Tuning a minibinder against a PIN domain-containing protein

The starting design is a largely helical minibinder of 65 residues, and modelling finds no settled way for it to sit on its target, a PIN domain-containing protein. Every structure and binding effect here is a computer prediction, with nothing measured in the laboratory.

Target sequence: MYAEVDFLLALIKDDDWLGESAERIYREHHDEFWTSHYALLELMLIAYREDRNVEYVVANASELLEVRGDVDLVLAAASYVSEQGMTPFDAIHAVAAEGSPMVSSDSAYDDVAERVPLEENDGQRPPHIRSMPRRQGSGACPE

Starting binder sequence: SRRERRIARLLRILEFAQADPSLTAPPGIVFSARRIFGADHPVARELERLARSRANGFRIEDVAR

Here is the predicted structure of the unmutated complex.
């Protein structure tokens, strides 16, 4: 049986209104469930938004059901979210890069990967320019 | 192996739950630990002890004691 994120939430959250129904169904069929890494990604986003321990939630889900797809990618990303404070999709990209240099304007990656800056390769940005709508060609960051 | 990965994951889950007293073990995790380790194994017993909600399947009225 394919389980989507609502079933995972019902199994994991302490006071979910479907909790007893989910537990009964799970006990009766526990070896018959599978899901995809997409449901884990959705669960990670929900856990992050609710300010939960993201790695703990994803680890629980990964143990409860057979997960098809790149489970290790999702588990590693969840660890980055919990340990490094990254957003879920930034963490996914950092893991998916597998140690390759990352071309990005997002300095959040500097803590977890080699980054090739999209903002000029001289590596300088004025710290007070925060709301620039776009880069205007090459050279130093516009004021 | 699949079994070795499950053992490692359950140990990781226990490590988190021991480090943070606000975390509880879902009943499905306690069920999984009992099947993998045996109900009397220290890992399974500790996860059961850390369970605190109806979703755990170990509500006070369910456990008899």
């Amino acid at each position: 049986m394919y389980a989507e994120v609502d079933f995972l939430l019902a199994l994991i959250k302490d006071d979910d209104w479907l909790g007893e129904s989910a537990e009964r169904i799970y006990r009766e069929h526990h070896d018959e469930f599978w899901t995809s890494h997409y449901a884990l990604l959705e669960l990670m986003l929900i856990a992050y938004r609710e300010d939960r321990n993201v790695e703990y939630v994803v680890a629980n889900a990964s143990e409860l059901l057979e997960v098809r797809g790149d489970v290790d990618l999702v588990l590693a990303a969840a660890s980055y979210v919990s340990e490094q404070g990254m957003t879920p999709f930034d963490a996914i990209h950092a893991v998916a890069a597998e140690g390759s240099p990352m071309v990005s304007s997002d300095s959040a990656y500097d803590d977890v990967a080699e980054r090739v800056p999209l903002e000029e390769n001289d590596g300088q940005r004025p710290p007070h320019i925060r709301s620039m709508p776009r880069r205007q060609g090459s050279g130093a960051c516009p004021e | 192996s699949r079994r070795e990965r499950r053992i490692a994951r359950l140990l990781r889950i226990l490590e988190f739950a021991q480090a943070d007293p606000s975390l509880t073990a879902p009943p499905g995790i306690v069920f999984s630990a009992r099947r993998i380790f045996g109900a009397d194994h220290p890992v399974a017993r500790e996860l059961e002890r850390l369970a605190r909600s109806r979703a755990n399947g170990f509500r006070i009225e369910d456990v008899a004691r």

Each step mutates the baseline, meaning the best design so far, and is judged against it. Mutations always belong to the binder.

L10K puts a charged lysine in place of Leu10, a first-helix residue with no reliable target partners. Does it weaken the interaction? Yes, the predicted interaction weakens, and the starting design remains the baseline. The variant cannot be placed with confidence either, so contacts offer no explanation.

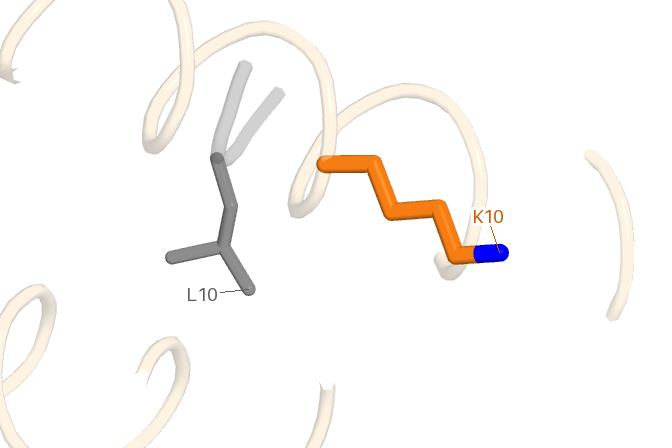
L10K, with the old binder laid onto the new pose and no target residue near enough to draw; close-ups show old side chains in gray, new ones in orange and target residues in blue. Dashes in these pictures mark polar contacts in a single prediction; a bond that most other predictions lack is treated as absent in the text.

F16I exchanges the aromatic Phe16, also in the first helix and without assignable contacts, for isoleucine. Is binding stronger or weaker? Far stronger, by prediction, and this becomes the baseline. The binder now takes a definite position, with its Ile16 against the target's Glu55 and Tyr56. A smaller aliphatic side chain probably fits this helical surface where the ring does not.

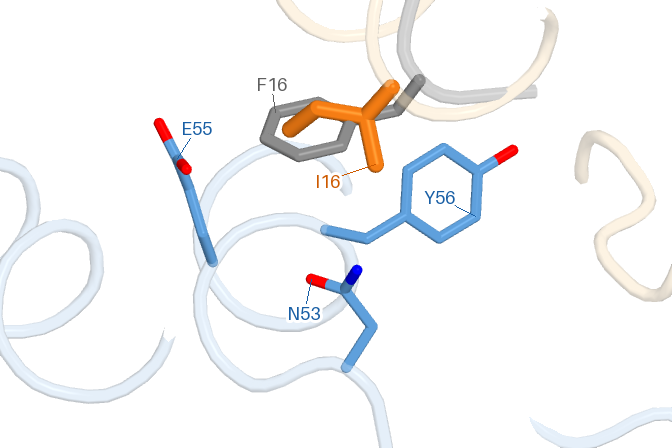
F16I beside target residues Asn53, Glu55 and Tyr56.

The next step combines R6Y, R9E and A55N. Binder Arg6 and Arg9 both form salt bridges with target Glu63, and Arg9 also touches target Ala59 and hydrogen-bonds to Ser62. The binder's Ala55, in a loop, has no lasting contact. How would you characterise the outcome? Predicted binding is greatly impaired, and the binder loses its defined position. Removing two positive charges and adding a negative one near Glu63 is a likely cause, though the mutations are not tested separately.

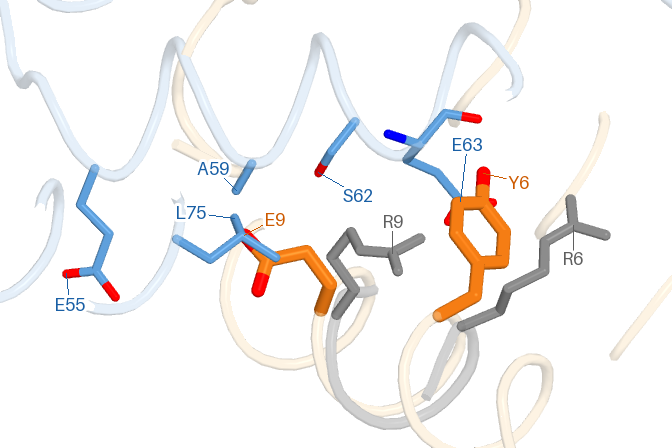
R9E and R6Y laid onto the earlier pose, with target Glu55, Ala59, Ser62, Glu63 and Leu75.

A17R enlarges Ala17, which rests on target Tyr56 from the first helix. Is this variant a poorer binder than the baseline? Yes, it is predicted to be poorer. Arg17 only grazes Tyr56, and contacts shift elsewhere, including a new salt bridge from binder Arg5 to target Asp72. The spot seems to suit a compact methyl group better than a long, charged chain.

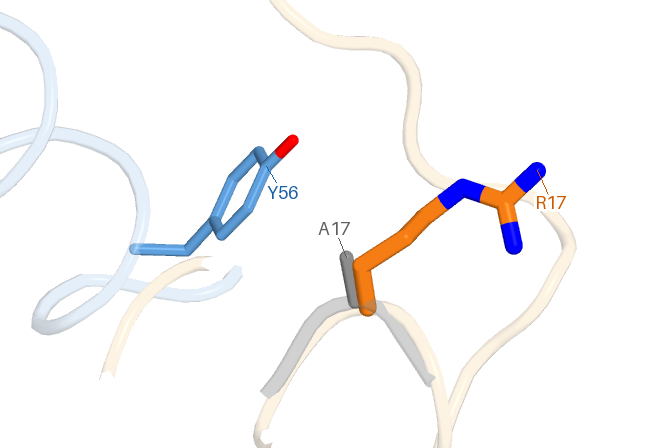
A17R next to target Tyr56.

G28S, A64L and R65Q come together. Gly28, in the second helix, lightly brushes target Tyr26 and Leu64, while the binder's terminal Ala64 and Arg65 have no regular partners. True or false: these mutations raise affinity? True, computed affinity goes up, and all three enter the baseline. Ser28 settles against target Tyr26, and the two new terminal residues just reach target Arg27. Binder Ile13 and Leu23 gain contacts, while Arg9 loses its bridge to target Glu63. Serine may fill a small gap, but no single mutation can take the credit.

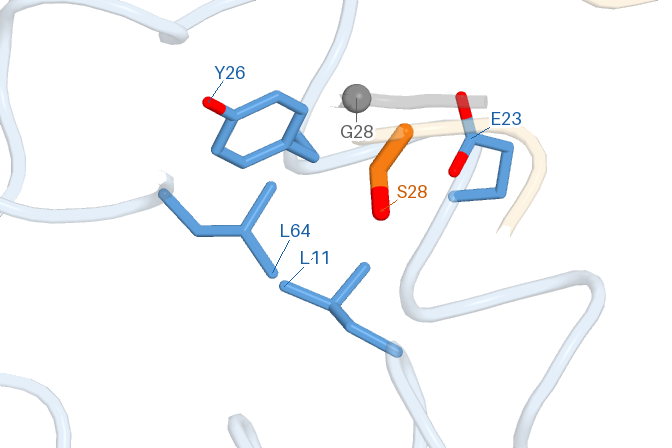
G28S among target Leu11, Glu23, Tyr26 and Leu64.

R35H alters a second-helix arginine that lies against target His30, hydrogen-bonds to it and forms a salt bridge with target Asp31. Does this weaken the interaction? No, the modelled interaction is essentially unaffected, and the baseline keeps arginine. His35 retains both His30 contacts without the bridge. That charge pair may matter little, or new bridges from binder Arg9 to target Glu63 and Asp72 may compensate.

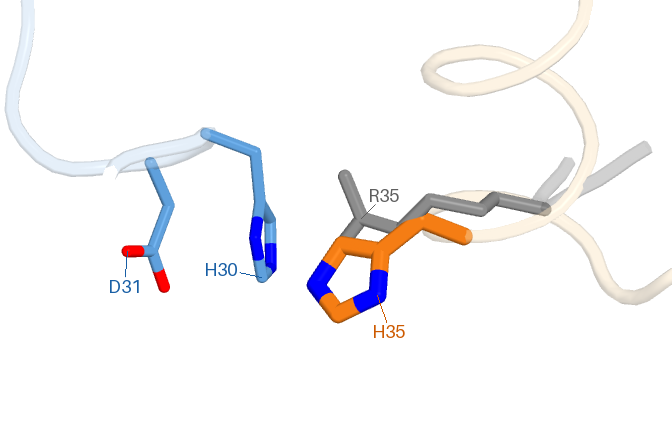
R35H with target His30 and Asp31.

L11Q makes a polar residue of Leu11, which sits in the first helix with no persistent target contact. Which word fits its binding, stronger or weaker? Stronger, in the prediction, so Gln11 is carried forward. It has no steady partner either. Elsewhere, binder Arg9 regains its bridge to target Glu63, and binder Ser32 loses a hydrogen bond to that glutamate. The benefit is presumably indirect, and the contacts do not establish its cause.

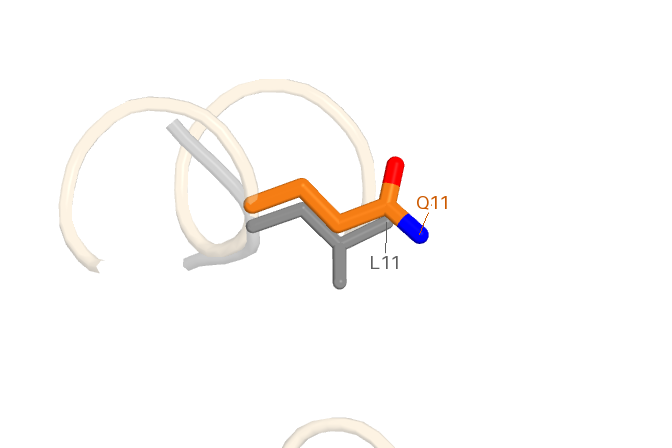
L11Q, with no target residue close enough to draw.

S32A removes the hydroxyl from Ser32, a second-helix neighbour of target Tyr26. How does binding fare? Predicted binding is impaired. Ala32 makes only glancing contact with target Tyr26 and Glu63, which suggests that the hydroxyl helps the two surfaces meet closely.

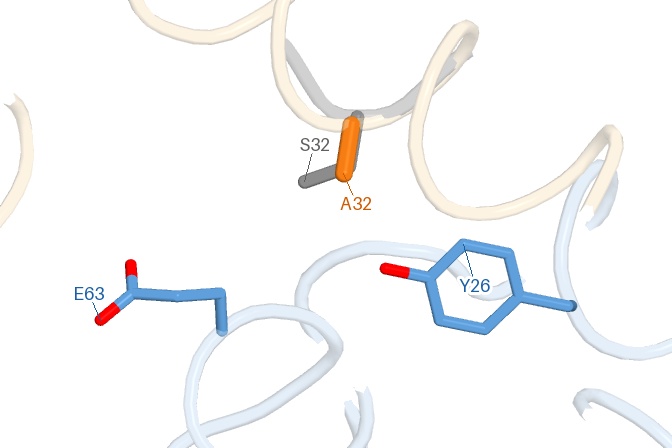
S32A near target Tyr26 and Glu63.

R6L, L10F and L23A change three contacting residues. Arg6 pairs with target Glu63, Leu10 leans on the same glutamate, and the loop residue Leu23 touches target Tyr56. Is the variant a poorer binder? Yes, it is predicted to be far poorer, with no dependable placement. A lost charge pair, added bulk and reduced packing on the tyrosine could each contribute.

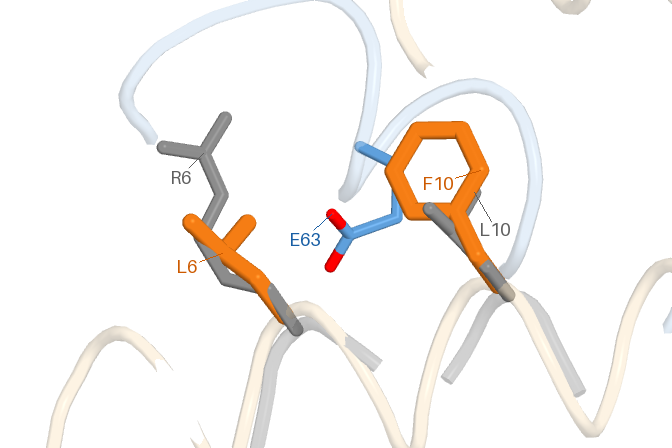
R6L and L10F laid onto the earlier pose, beside target Glu63.

I16L moves the branch point of the side chain that meets target Glu55 and Tyr56. True or false: this boosts affinity? False; expected affinity stays about level, and Ile16 remains. Leu16 touches the same two residues, so the site appears to accept either medium aliphatic shape more readily than phenylalanine.

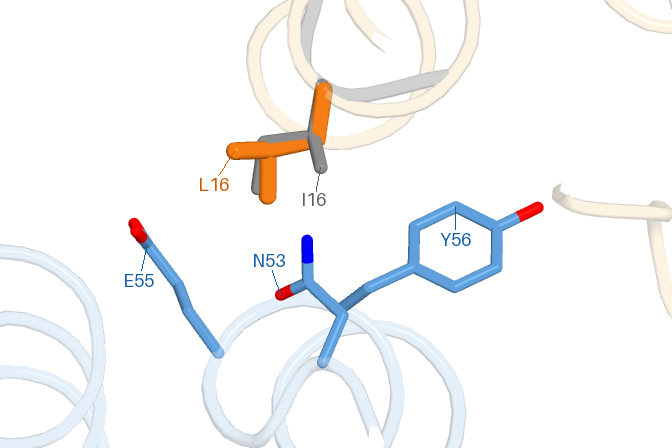
I16L beside target Asn53, Glu55 and Tyr56.

P27V replaces Pro27, which contacts target Glu23 from the start of the second helix. Does it loosen the interaction? Yes, the computed interaction is weaker. Valine has the backbone NH that proline lacks, and both Val27 and binder Ser28 now hydrogen-bond to Glu23. However, binder Phe31 leaves target Tyr26 and Arg27. Proline may hold the helix in a position whose packing is worth more than those bonds.

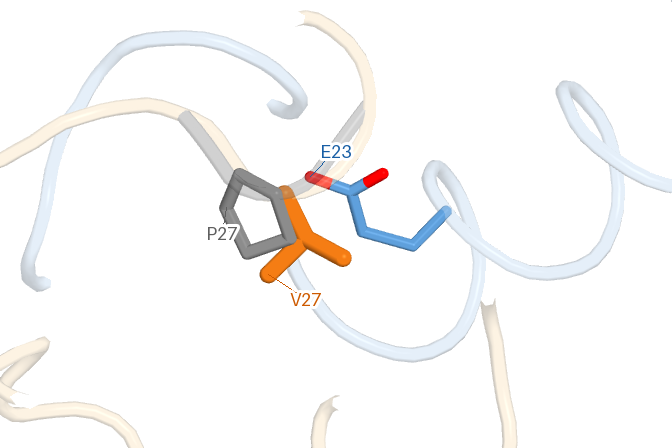
P27V next to target Glu23.

S28F, F31I and R35A remodel the second helix. Ser28 touches target Tyr26, Phe31 covers target Tyr26, Arg27 and His30, and Arg35 engages target His30 and Asp31. Is binding stronger or weaker? Neither; it is predicted to be about equal, and the baseline stands. Phe28 spreads over target Glu23, Tyr26 and Arg27, while Ile31 and Ala35 make no sustained contact. The new ring plausibly stands in for the one removed.

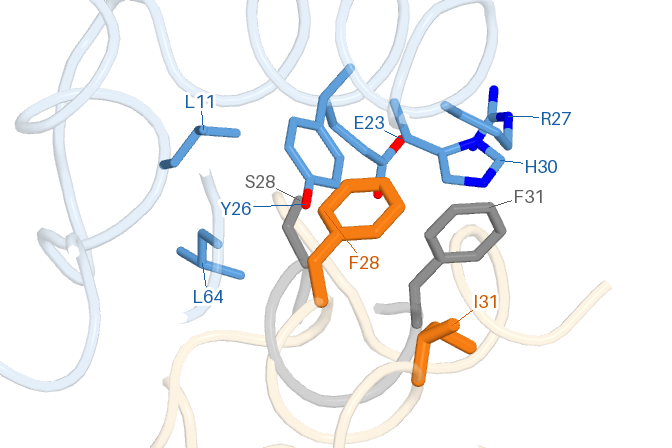
S28F and F31I with target Leu11, Glu23, Tyr26, Arg27, His30 and Leu64.

R9H shortens Arg9, which at this stage lies against target Leu75 and bridges to both Glu63 and Asp72. How would you describe the effect? Modelled binding is severely impaired. His9 still touches target Glu63 and Leu75, and adds contact with Ala59 and a hydrogen bond to Ser62, but both salt bridges are gone. Histidine, shorter and mostly neutral, probably cannot satisfy this acidic patch.

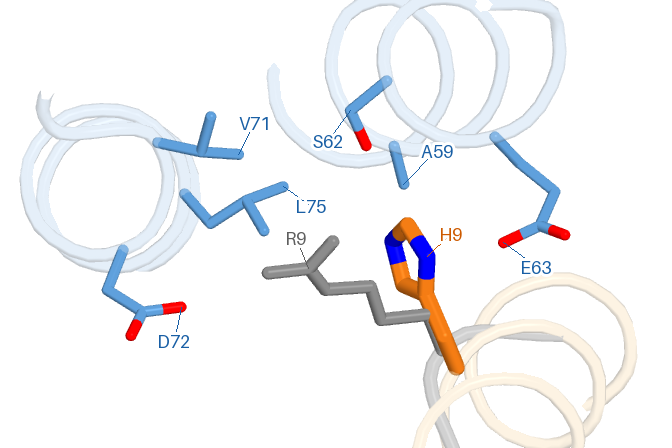
R9H among target Ala59, Ser62, Glu63, Val71, Asp72 and Leu75.

R35H returns on the baseline containing Gln11, where Arg35 still engages target His30 and Asp31. Is this variant a poorer binder? No, it is predicted to be equivalent, and arginine stays. His35 scarcely reaches His30 this time, which strengthens the inference that these contacts contribute little.

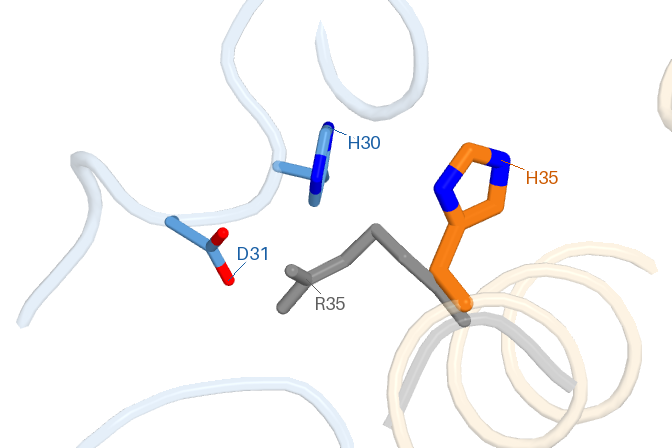
R35H in the Gln11 background, with target His30 and Asp31.

S28F now comes alone, replacing the serine beside target Tyr26 while binder Phe31 stays in place. True or false: affinity rises? False; predicted affinity goes down. Phe28 reaches target Leu11, Glu23, Tyr26 and Arg27, but Phe31 loses Tyr26 and Arg27, and binder Pro27 loses Glu23. The two rings seem to compete for one surface, which would explain why Phe28 is tolerated in the variant lacking Phe31.

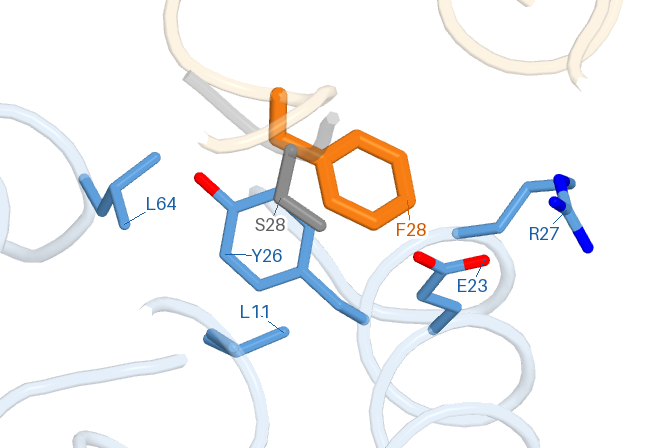
S28F among target Leu11, Glu23, Tyr26, Arg27 and Leu64.

L10N, I13W and S32L span both contacting helices. Leu10 meets target Glu63, Ile13 nestles among target Tyr56, Ala59 and Asn60, and Ser32 touches target Tyr26. Do these mutations weaken the interaction? Yes, the predicted interaction weakens greatly, and no reliable binding position remains. Tryptophan may be too large for Ile13's niche, although the other two changes could be as responsible.

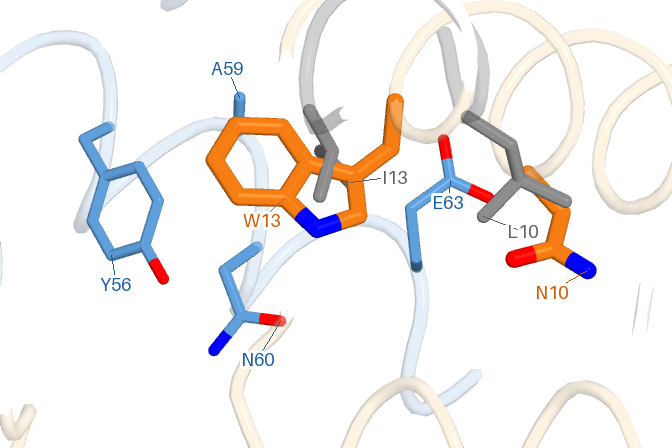
I13W and L10N with target Tyr56, Ala59, Asn60 and Glu63.

The best design overall carries L11Q, F16I, G28S, A64L and R65Q. It has a confidently modelled interface and is predicted to bind far better than the start.

Final binder sequence: SRRERRIARLQRILEIAQADPSLTAPPSIVFSARRIFGADHPVARELERLARSRANGFRIEDVLQ

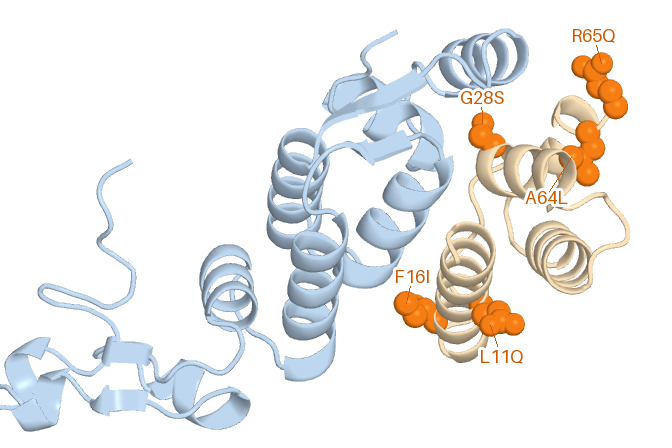
The whole final complex, with the target pale blue, the binder pale orange and side chains that differ from the start as orange spheres.

Along the binder's first helix, the predictions favor positive charge beside compact hydrophobic packing. The clearest preferences are arginine at position 9, reaching target Glu63 and Asp72, and isoleucine or leucine at 16 with a small alanine at 17, both against target Tyr56. Binder Arg6, Leu10, Ile13 and the loop's Leu23 also look worth keeping, though their evidence comes mostly from combined mutations. Away from the interface, glutamine is favored over leucine at 11. Salt bridges from binder Arg12 to target Glu55 and Glu83, and from binder Arg59 to target Glu23, appear in the model but go untested.

On the second helix, the predictions favor proline at 27, small serines at 28 and 32, and a single aromatic ring over target Tyr26 and Arg27, while position 35 is forgiving. They argue against removing positive charge near target Glu63, placing phenylalanine at 16 or arginine at 17, and crowding rings into both 28 and 31.